# Reading an antibody interface on 1,4-dihydroxy-2-naphthoyl-CoA hydrolase

The target is 1,4-dihydroxy-2-naphthoyl-CoA hydrolase from the cyanobacterium Synechocystis. Its binding site spans a face of β-strands, neighbouring loops and helices, and both ends of the chain.

Target sequence: MGTFTYERQVYLADTDGAGVVYFNQFLQMCHEAYESWLSSEHLSLQNIISVGDFALPLVHASIDFFAPAHCGDRLLVNLTITQASAHRFCCDYEISQAESAQLLARAQTHHVCIALPERKKAPLPQPWQTAICDLDHP

Starting antibody Fv: VH: QVQLVQSGAEVKKPGSSVKVSCKASGYTFTNSNLHWVRQAPGQGLEWIGVIYLRLDTAAYNQKFKGRATITADKSTSTAYMELSSLRSEDTAVYYCARTYERSRDSRDRRNVWGQGTLVTVSS VL: QIQLTQSPSSLSASVGDRVTITCSASSSVYYIYWYQQKPGKAPKAWIYKTNKLESGVPSRFSGSGSGTDYTLTISSLQPEDFATYYCQQGLPINVTFGGGTKVEIK

Predicted starting complex, target first:
């Protein structure tokens, strides 16, 4: 079983007027972890967009909240990826306090590979399949 | 082959500290996270904490925060768990366990456990 | 913190029996992991991500469930399956284990 871990400090801009992280910011931190994982695999969303021959639209997102986070907290976002088919994968996230291991949130996103311009389901390109296999357990 | 080899059994007095080692081999040490889990005689598994070797960051079960310290020496591919202020209820087998984090170079992604280290706390 | 309750705590069954072990979570989880532990040995990873068998695990084992309720099933119990089985949740932070289910062969 493989995971990717993203460390993220909570900044004031992440919080509301009561000093707690607003719920949508947890989803943003999950996306940051996903992009950080792609960067670690030398994959780039910018290149996908520039070439424009396929896209990875998000088709489902969910999040559950367990405890608040505050400005100055250091968080860990743990990501695992499961390949559901040749053209679909699921990202699962856990967000925790770094020092206490307190669980703050869990999230899941589903992604589908489509060929452009026809917007037809297509297999994930080989670099993505290799990177996902590294996280989806051998 | 991925292996985790732990230090030998220890007998300790109440109030003292113990430091258990876990030497990893067969993979790039920073491509994984190392957990510490204990099992008291006849009891179930209890998670102590984890070290994220790529991030050089440790996290702890709240029950053990303040008493447990998890560290690593990357030059020797060895993780350590130190438990202070020992009590008789800390008598257990202590395991290290690898969870795969990510690897560009890894050949083996299996989750592997060390053989265990018996720590006995007795007066 | 999410707590896992395994049931039963122990059971005895005959070779060839179908055995079902349950794991209930105090709140919804995405995945449950299962471990097998034989006496005097470290636990072994057995089932990951709820229903995927680790390498070398016999096909008589299966996992299922969603939300809060999960099961491990042995379709035809063999003598080598006598062990304690633990469920686990958490994506390596905030890991919790169930209390274990000891399976004894009559």

Binder residues carry VH or VL, and residues without a chain name belong to the target. Numbering is sequential along each chain. All structures and binding effects here are predictions rather than measurements, and may be mistaken. Each variant is made from, and compared with, the best design so far, called the parent.

## VH T57Y and VH E101V

What happens with a tyrosine in CDR-H2 and a valine in CDR-H3? The variant ranks worse and is dropped.

In the parent, VH T57 only grazes E7, R74 and L76, while VH E101 hydrogen-bonds to the backbone of T5. Valine's side chain cannot make that bond, and tyrosine may crowd its neighbours. The variant cannot be placed reliably on the target, so either could be responsible.

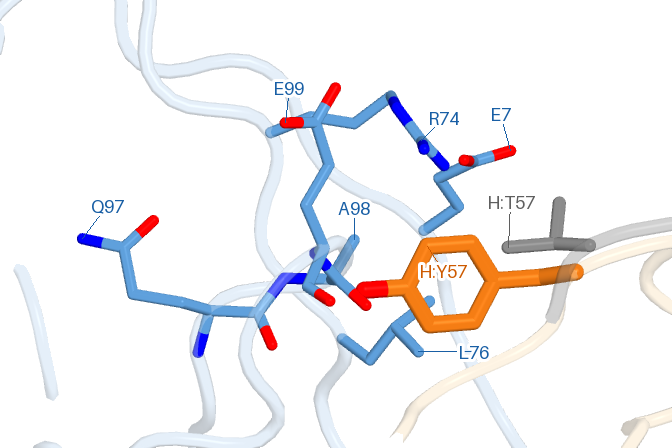
VH T57Y is laid onto the parent's pose near E7, R74 and L76, with the old side chain gray, the new one orange and target residues blue. The close-ups each come from a single predicted structure, whose polar contacts are dashed; the text goes by what most predictions agree on, which may be fewer bonds.

## VH E101T and VL Y33W

How does threonine fare at the same CDR-H3 position, alongside tryptophan in CDR-L1? The result is a poorer predicted binder, and the parent stays.

Threonine is polar but may be too short to reach the T5 backbone. VL Y33 rests against M1, where a larger ring might not fit. Without a dependable model of this complex, both explanations remain guesses.

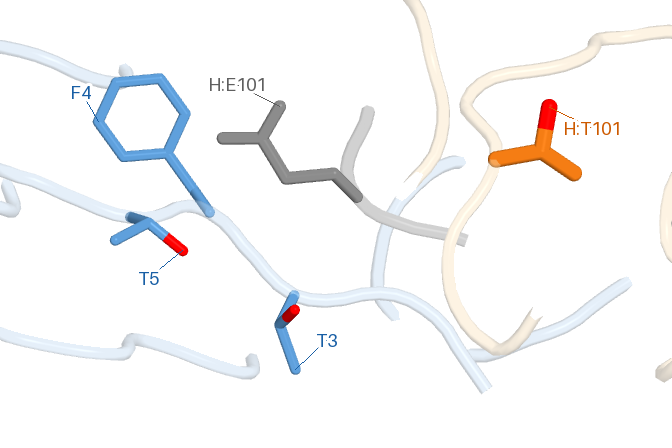
VH E101T is laid onto the parent's pose beside T3, F4 and T5.

## VH L55K and VH R109V

Does it help to add a positive charge to CDR-H2 and remove one from CDR-H3? No, this variant is expected to be a weaker binder and is set aside.

VH L55 lies against T5, and VH R109 forms a salt bridge with D134 while touching P138. Valine cannot pair with the aspartate, and lysine may replace leucine's compact hydrophobic surface poorly. The new contacts are too uncertain to say which matters.

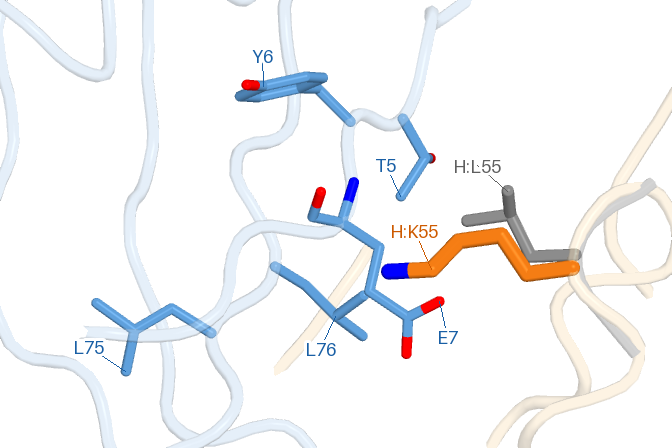
VH L55K is overlaid on the parent's pose near T5, E7 and L76.

## VH Y52F

What does removing a hydroxyl from this CDR-H2 ring do? The modelled interface improves greatly, and the variant becomes the parent.

VH Y52 sits against T5 and L76 and hydrogen-bonds to N78. Phenylalanine keeps the packing and gives up the bond. Burying a hydroxyl means stripping away its water, and perhaps the bond to N78 does not repay that cost. Contacts also shift elsewhere: VH R104 gains a backbone hydrogen bond to E41, and VL I93 loses its packing with L76.

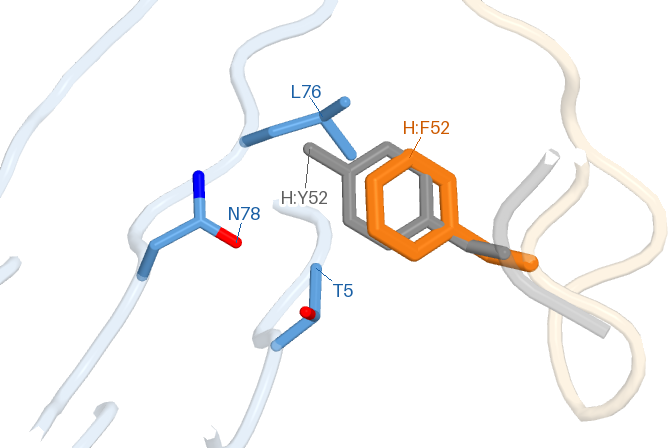
VH Y52F is shown with T5, L76 and N78.

## VL Y30F and VL I93A

What if CDR-L1 loses a hydroxyl while a CDR-L3 side chain shrinks? The variant ranks better, and both changes carry forward.

VL F30 stays against D92 and R106, exchanging the tyrosine's hydrogen bond to the A107 backbone for packing with that residue. VL I93 leans on S96, whereas alanine only skims the area. Meanwhile VH W47 meets A101, and VH Y60 bonds backbone to backbone with E99. The smaller residue may let the VH framework settle closer, though neither change is tested alone.

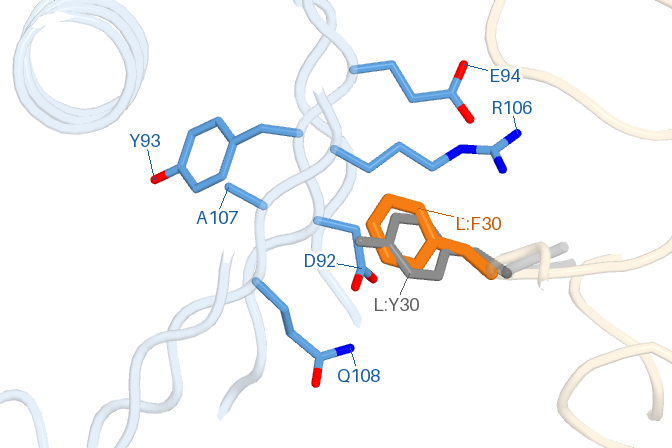
VL Y30F appears beside D92, R106, A107 and Q108.

## VH A58S

Does adding a hydroxyl here in CDR-H2 matter? The variant ranks about the same, so the parent stays.

Alanine and serine both sit at the fringe of A98 and E99, and the hydroxyl finds no steady target partner. A distant contact between VL Y48 and P138 disappears without evident cost.

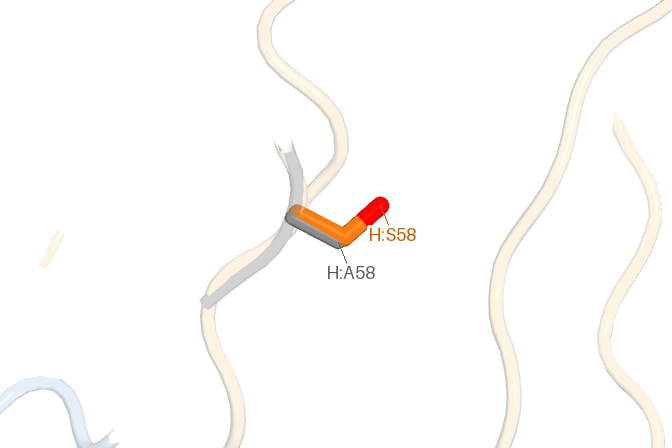
VH A58S is shown with no target residue close enough to draw.

## VH R110G and VL K49F

What follows when glycine and phenylalanine replace basic residues in CDR-H3 and CDR-L2? The variant is expected to be a much weaker binder and is discarded.

VH R110 merely brushes P138. VL K49, however, hydrogen-bonds to T80, T82 and the backbones of I81 and L135, and forms a salt bridge with D136. Phenylalanine can supply none of those bonds, making it the likelier cause. Glycine could also loosen CDR-H3, and no trustworthy pose settles the matter.

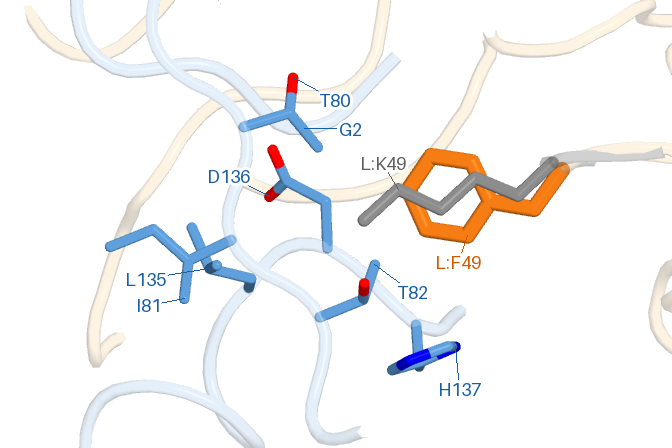
VL K49F is shown among T80, I81, T82, L135 and D136.

## VH T99K and VL L91M

Do longer side chains in CDR-H3 and CDR-L3 make a difference? Predicted binding is essentially unchanged, and neither is kept.

VH K99 makes as little contact with M1 as the threonine does. VL M91 retains leucine's contacts with N78, T80 and E94 and also reaches D92 and Y93. Elsewhere VH K65 gains a salt bridge with E99, while VH Y60 and VL K49 lose some packing, so gains and losses may cancel.

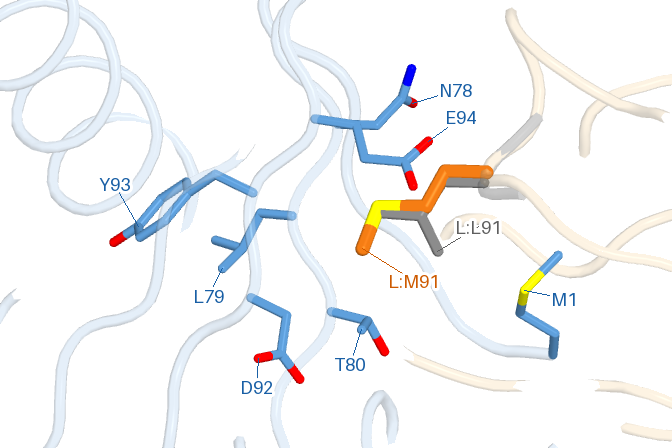
VL L91M is drawn with N78, T80, D92, Y93 and E94.

## VH E101L and VH R109D

How does CDR-H3 respond to losing one charge and reversing another? The modelled interface deteriorates, and the parent stands.

VH L101 loses the glutamate's contact with F4 and its bond to the T5 backbone. VH D109 gives up the arginine's hold on D134 and P138, plausibly because the aspartates repel. VH R104 and VH R110 pick up packing with those residues, apparently without making up the loss.

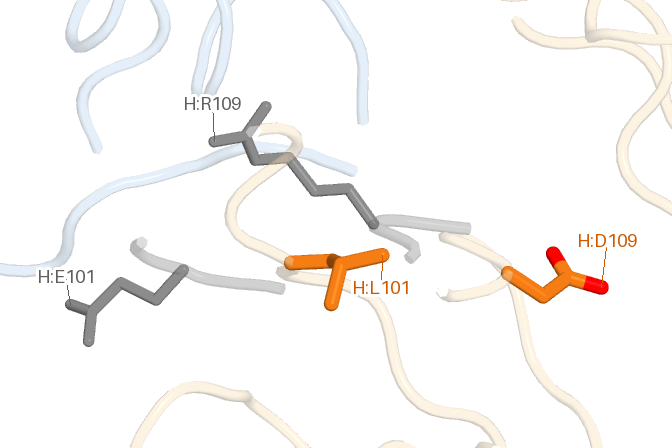
VH E101L and VH R109D are shown with the parent laid onto the new pose and no target residue near enough to draw.

## VH R54N and VL A93L

What about a shorter residue in CDR-H2 and a bulkier one in CDR-L3? This is a far poorer predicted binder, and it goes no further.

VH R54 lies against F4 and bonds to the T5 backbone, while asparagine hardly reaches T5. VL L93 gains contact with L76, but VH W47 and VH Y60 lose A101 and E99. Those framework contacts arrived in the variant carrying VL A93, which suggests that bulk here obstructs them. The lost arginine could matter just as much.

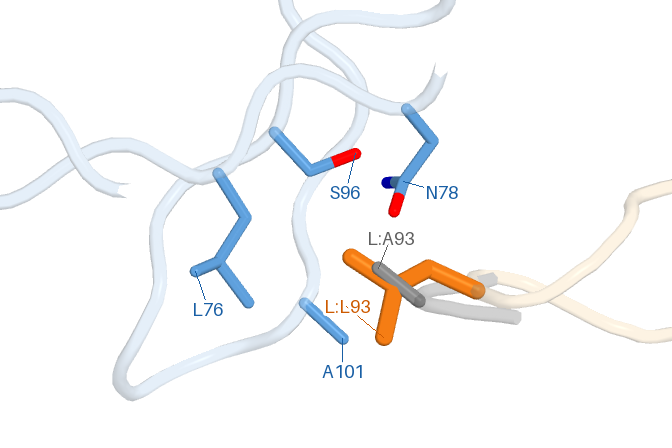
VL A93L is shown near L76, N78, S96 and A101.

## VH R102K

Can lysine stand in for this CDR-H3 arginine? The two rank about level, and the parent keeps arginine.

VH R102 hydrogen-bonds to S40 and rests against S40 and E41. Lysine drops the bonding and lies against F4 and S40, suggesting that those hydrogen bonds add little.

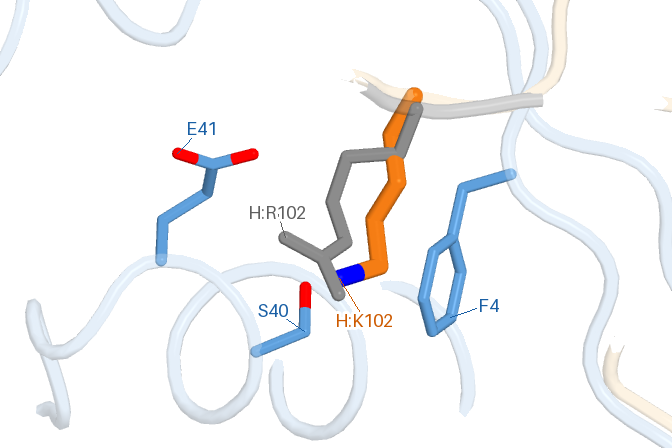
VH R102K appears with F4, S40 and E41.

## VH L55S and VH E101V

What happens when serine in CDR-H2 accompanies valine in CDR-H3? The variant ranks far worse and is dropped.

Both parent residues engage the target's first strand: VH L55 covers T5, and VH E101 touches F4 and bonds to the T5 backbone. Shortening both may release that strand, although the variant's placement is too uncertain to confirm it.

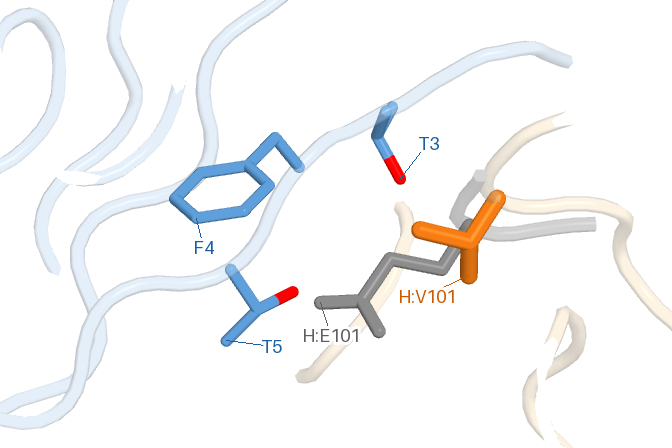
VH E101V is shown beside T3, F4 and T5.

## VH N111T and VL P92S

How do small hydroxyl-bearing residues fare in CDR-H3 and CDR-L3? This variant is expected to be a stronger binder, and it becomes the parent.

VH T111 preserves the asparagine's hydrogen bond to the M1 backbone. VL S92 trades proline's packing with T3 and N78 for a hydrogen bond to T3. VH T99 now settles against M1, and VH R109 and VL E54 against H137. A closer fit at both ends of the target chain may explain the gain, which belongs to the pair of changes.

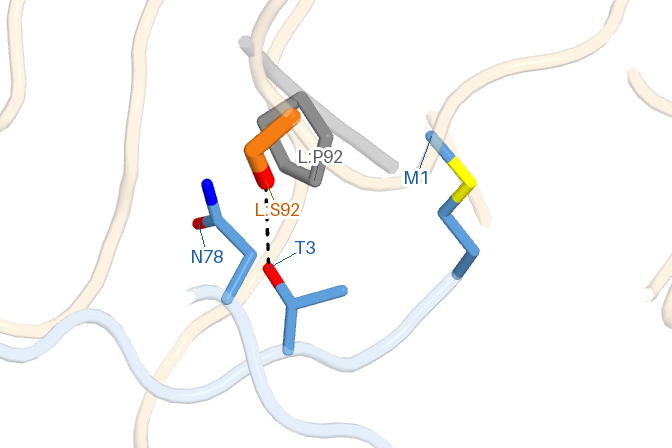
VL P92S is drawn with M1, T3 and N78.

## VH S103N

Does an amide in place of this CDR-H3 hydroxyl alter anything? Predicted binding holds about steady, so serine stays.

Either residue makes only glancing contact with D134. VL K49 loses its bond to the L135 backbone, with no clear effect on the ranking.

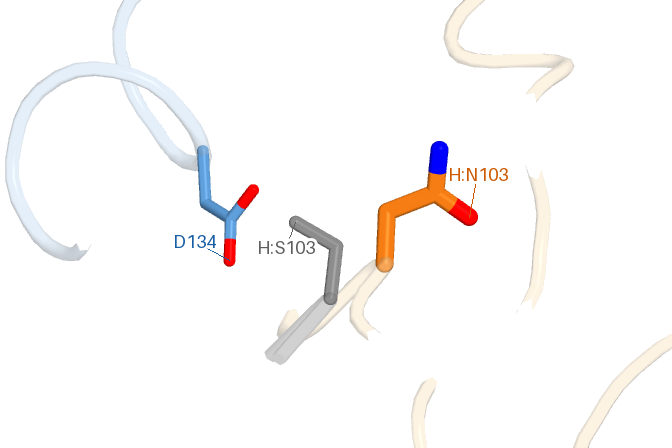
VH S103N is shown near D134.

## VL G90M and VL L91Y

What comes of enlarging adjacent CDR-L3 residues? The result is a much poorer predicted binder, and the parent remains.

VL G90 sits at the edge of M1 and E94. VL L91 nestles among T3, N78, T80 and E94, its backbone bonding to E94. Since methionine is tolerated at VL 91 in an earlier pair, the trouble may be tyrosine's rigid ring or the loss of a small, flexible glycine. No reliable complex is available to distinguish them.

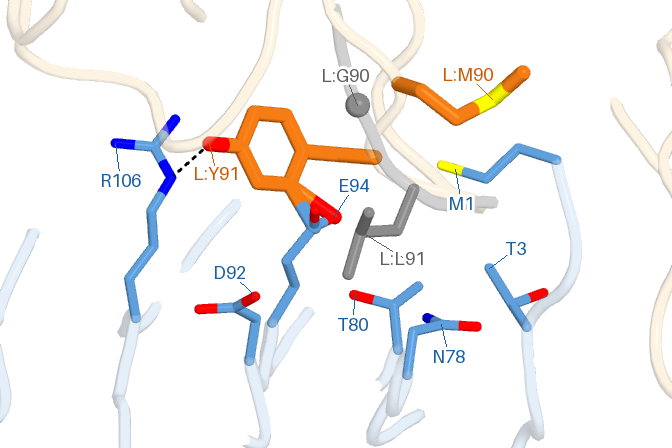
VL L91Y and VL G90M appear with M1, T3, N78, T80 and E94.

## VH F52I and VH R102Y

What if CDR-H2 gives up a ring and CDR-H3 gains one? The modelled interface deteriorates, and neither change is kept.

VH I52 touches T5 but no longer L76. VH Y102 retains the arginine's contacts with S40 and E41, adding packing with F4 and a backbone bond with T3, while VL S92 loses its own bond to T3. The lost L76 contact may outweigh the additions, but the two changes are not separated.

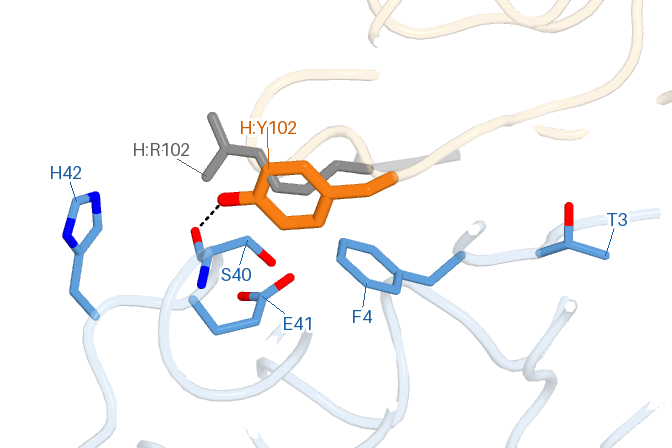
VH R102Y is shown with T3, F4, S40 and E41.

## The resulting design

The best design overall combines VH Y52F and VH N111T with VL Y30F, VL P92S and VL I93A. It ranks far better than the start, and its interface is modelled with confidence.

Final sequence: VH: QVQLVQSGAEVKKPGSSVKVSCKASGYTFTNSNLHWVRQAPGQGLEWIGVIFLRLDTAAYNQKFKGRATITADKSTSTAYMELSSLRSEDTAVYYCARTYERSRDSRDRRTVWGQGTLVTVSS VL: QIQLTQSPSSLSASVGDRVTITCSASSSVFYIYWYQQKPGKAPKAWIYKTNKLESGVPSRFSGSGSGTDYTLTISSLQPEDFATYYCQQGLSANVTFGGGTKVEIK

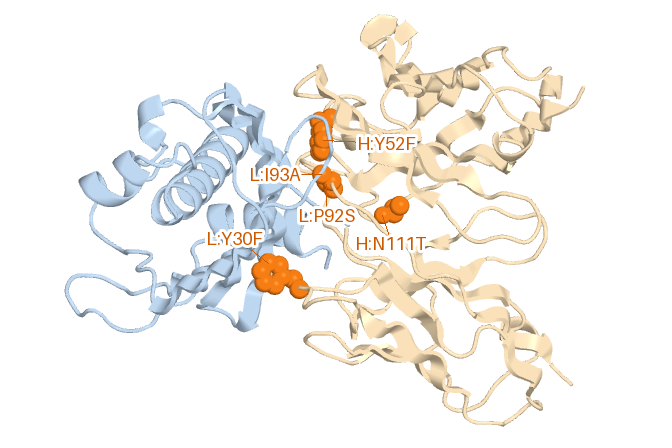
The whole final complex is shown with the target pale blue, the binder pale orange and side chains that differ from the start as orange spheres.

## What this target wants from a binder

Over T5 and L76, the predictions favor phenylalanine at VH 52, the only gain traced to a single change. Along the same strand, they favor keeping hydrophobic VH L55 and the long polar side chains of VH R54 and VH E101, which reach the T5 backbone. Every variant replacing VH E101 ranks worse, though each carries another change too.

Near the target's C-terminus, the favored designs keep positive charges: VH R109 for D134, and VL K49 for D136 and the polar groups around T80. On the evidence of paired changes, they also use phenylalanine at VL 30 against R106, small hydrogen-bonding residues at VL 92 and VH 111 for T3 and M1, and alanine at VL 93.

VH 58, VH 102 and VH 103 tolerate the conservative changes tried. The predictions argue against shortening the side chains that hold F4 and T5, removing the charges facing D134 and D136, or crowding CDR-L3 with bulk at VL 90 and VL 93 or a ring at VL 91.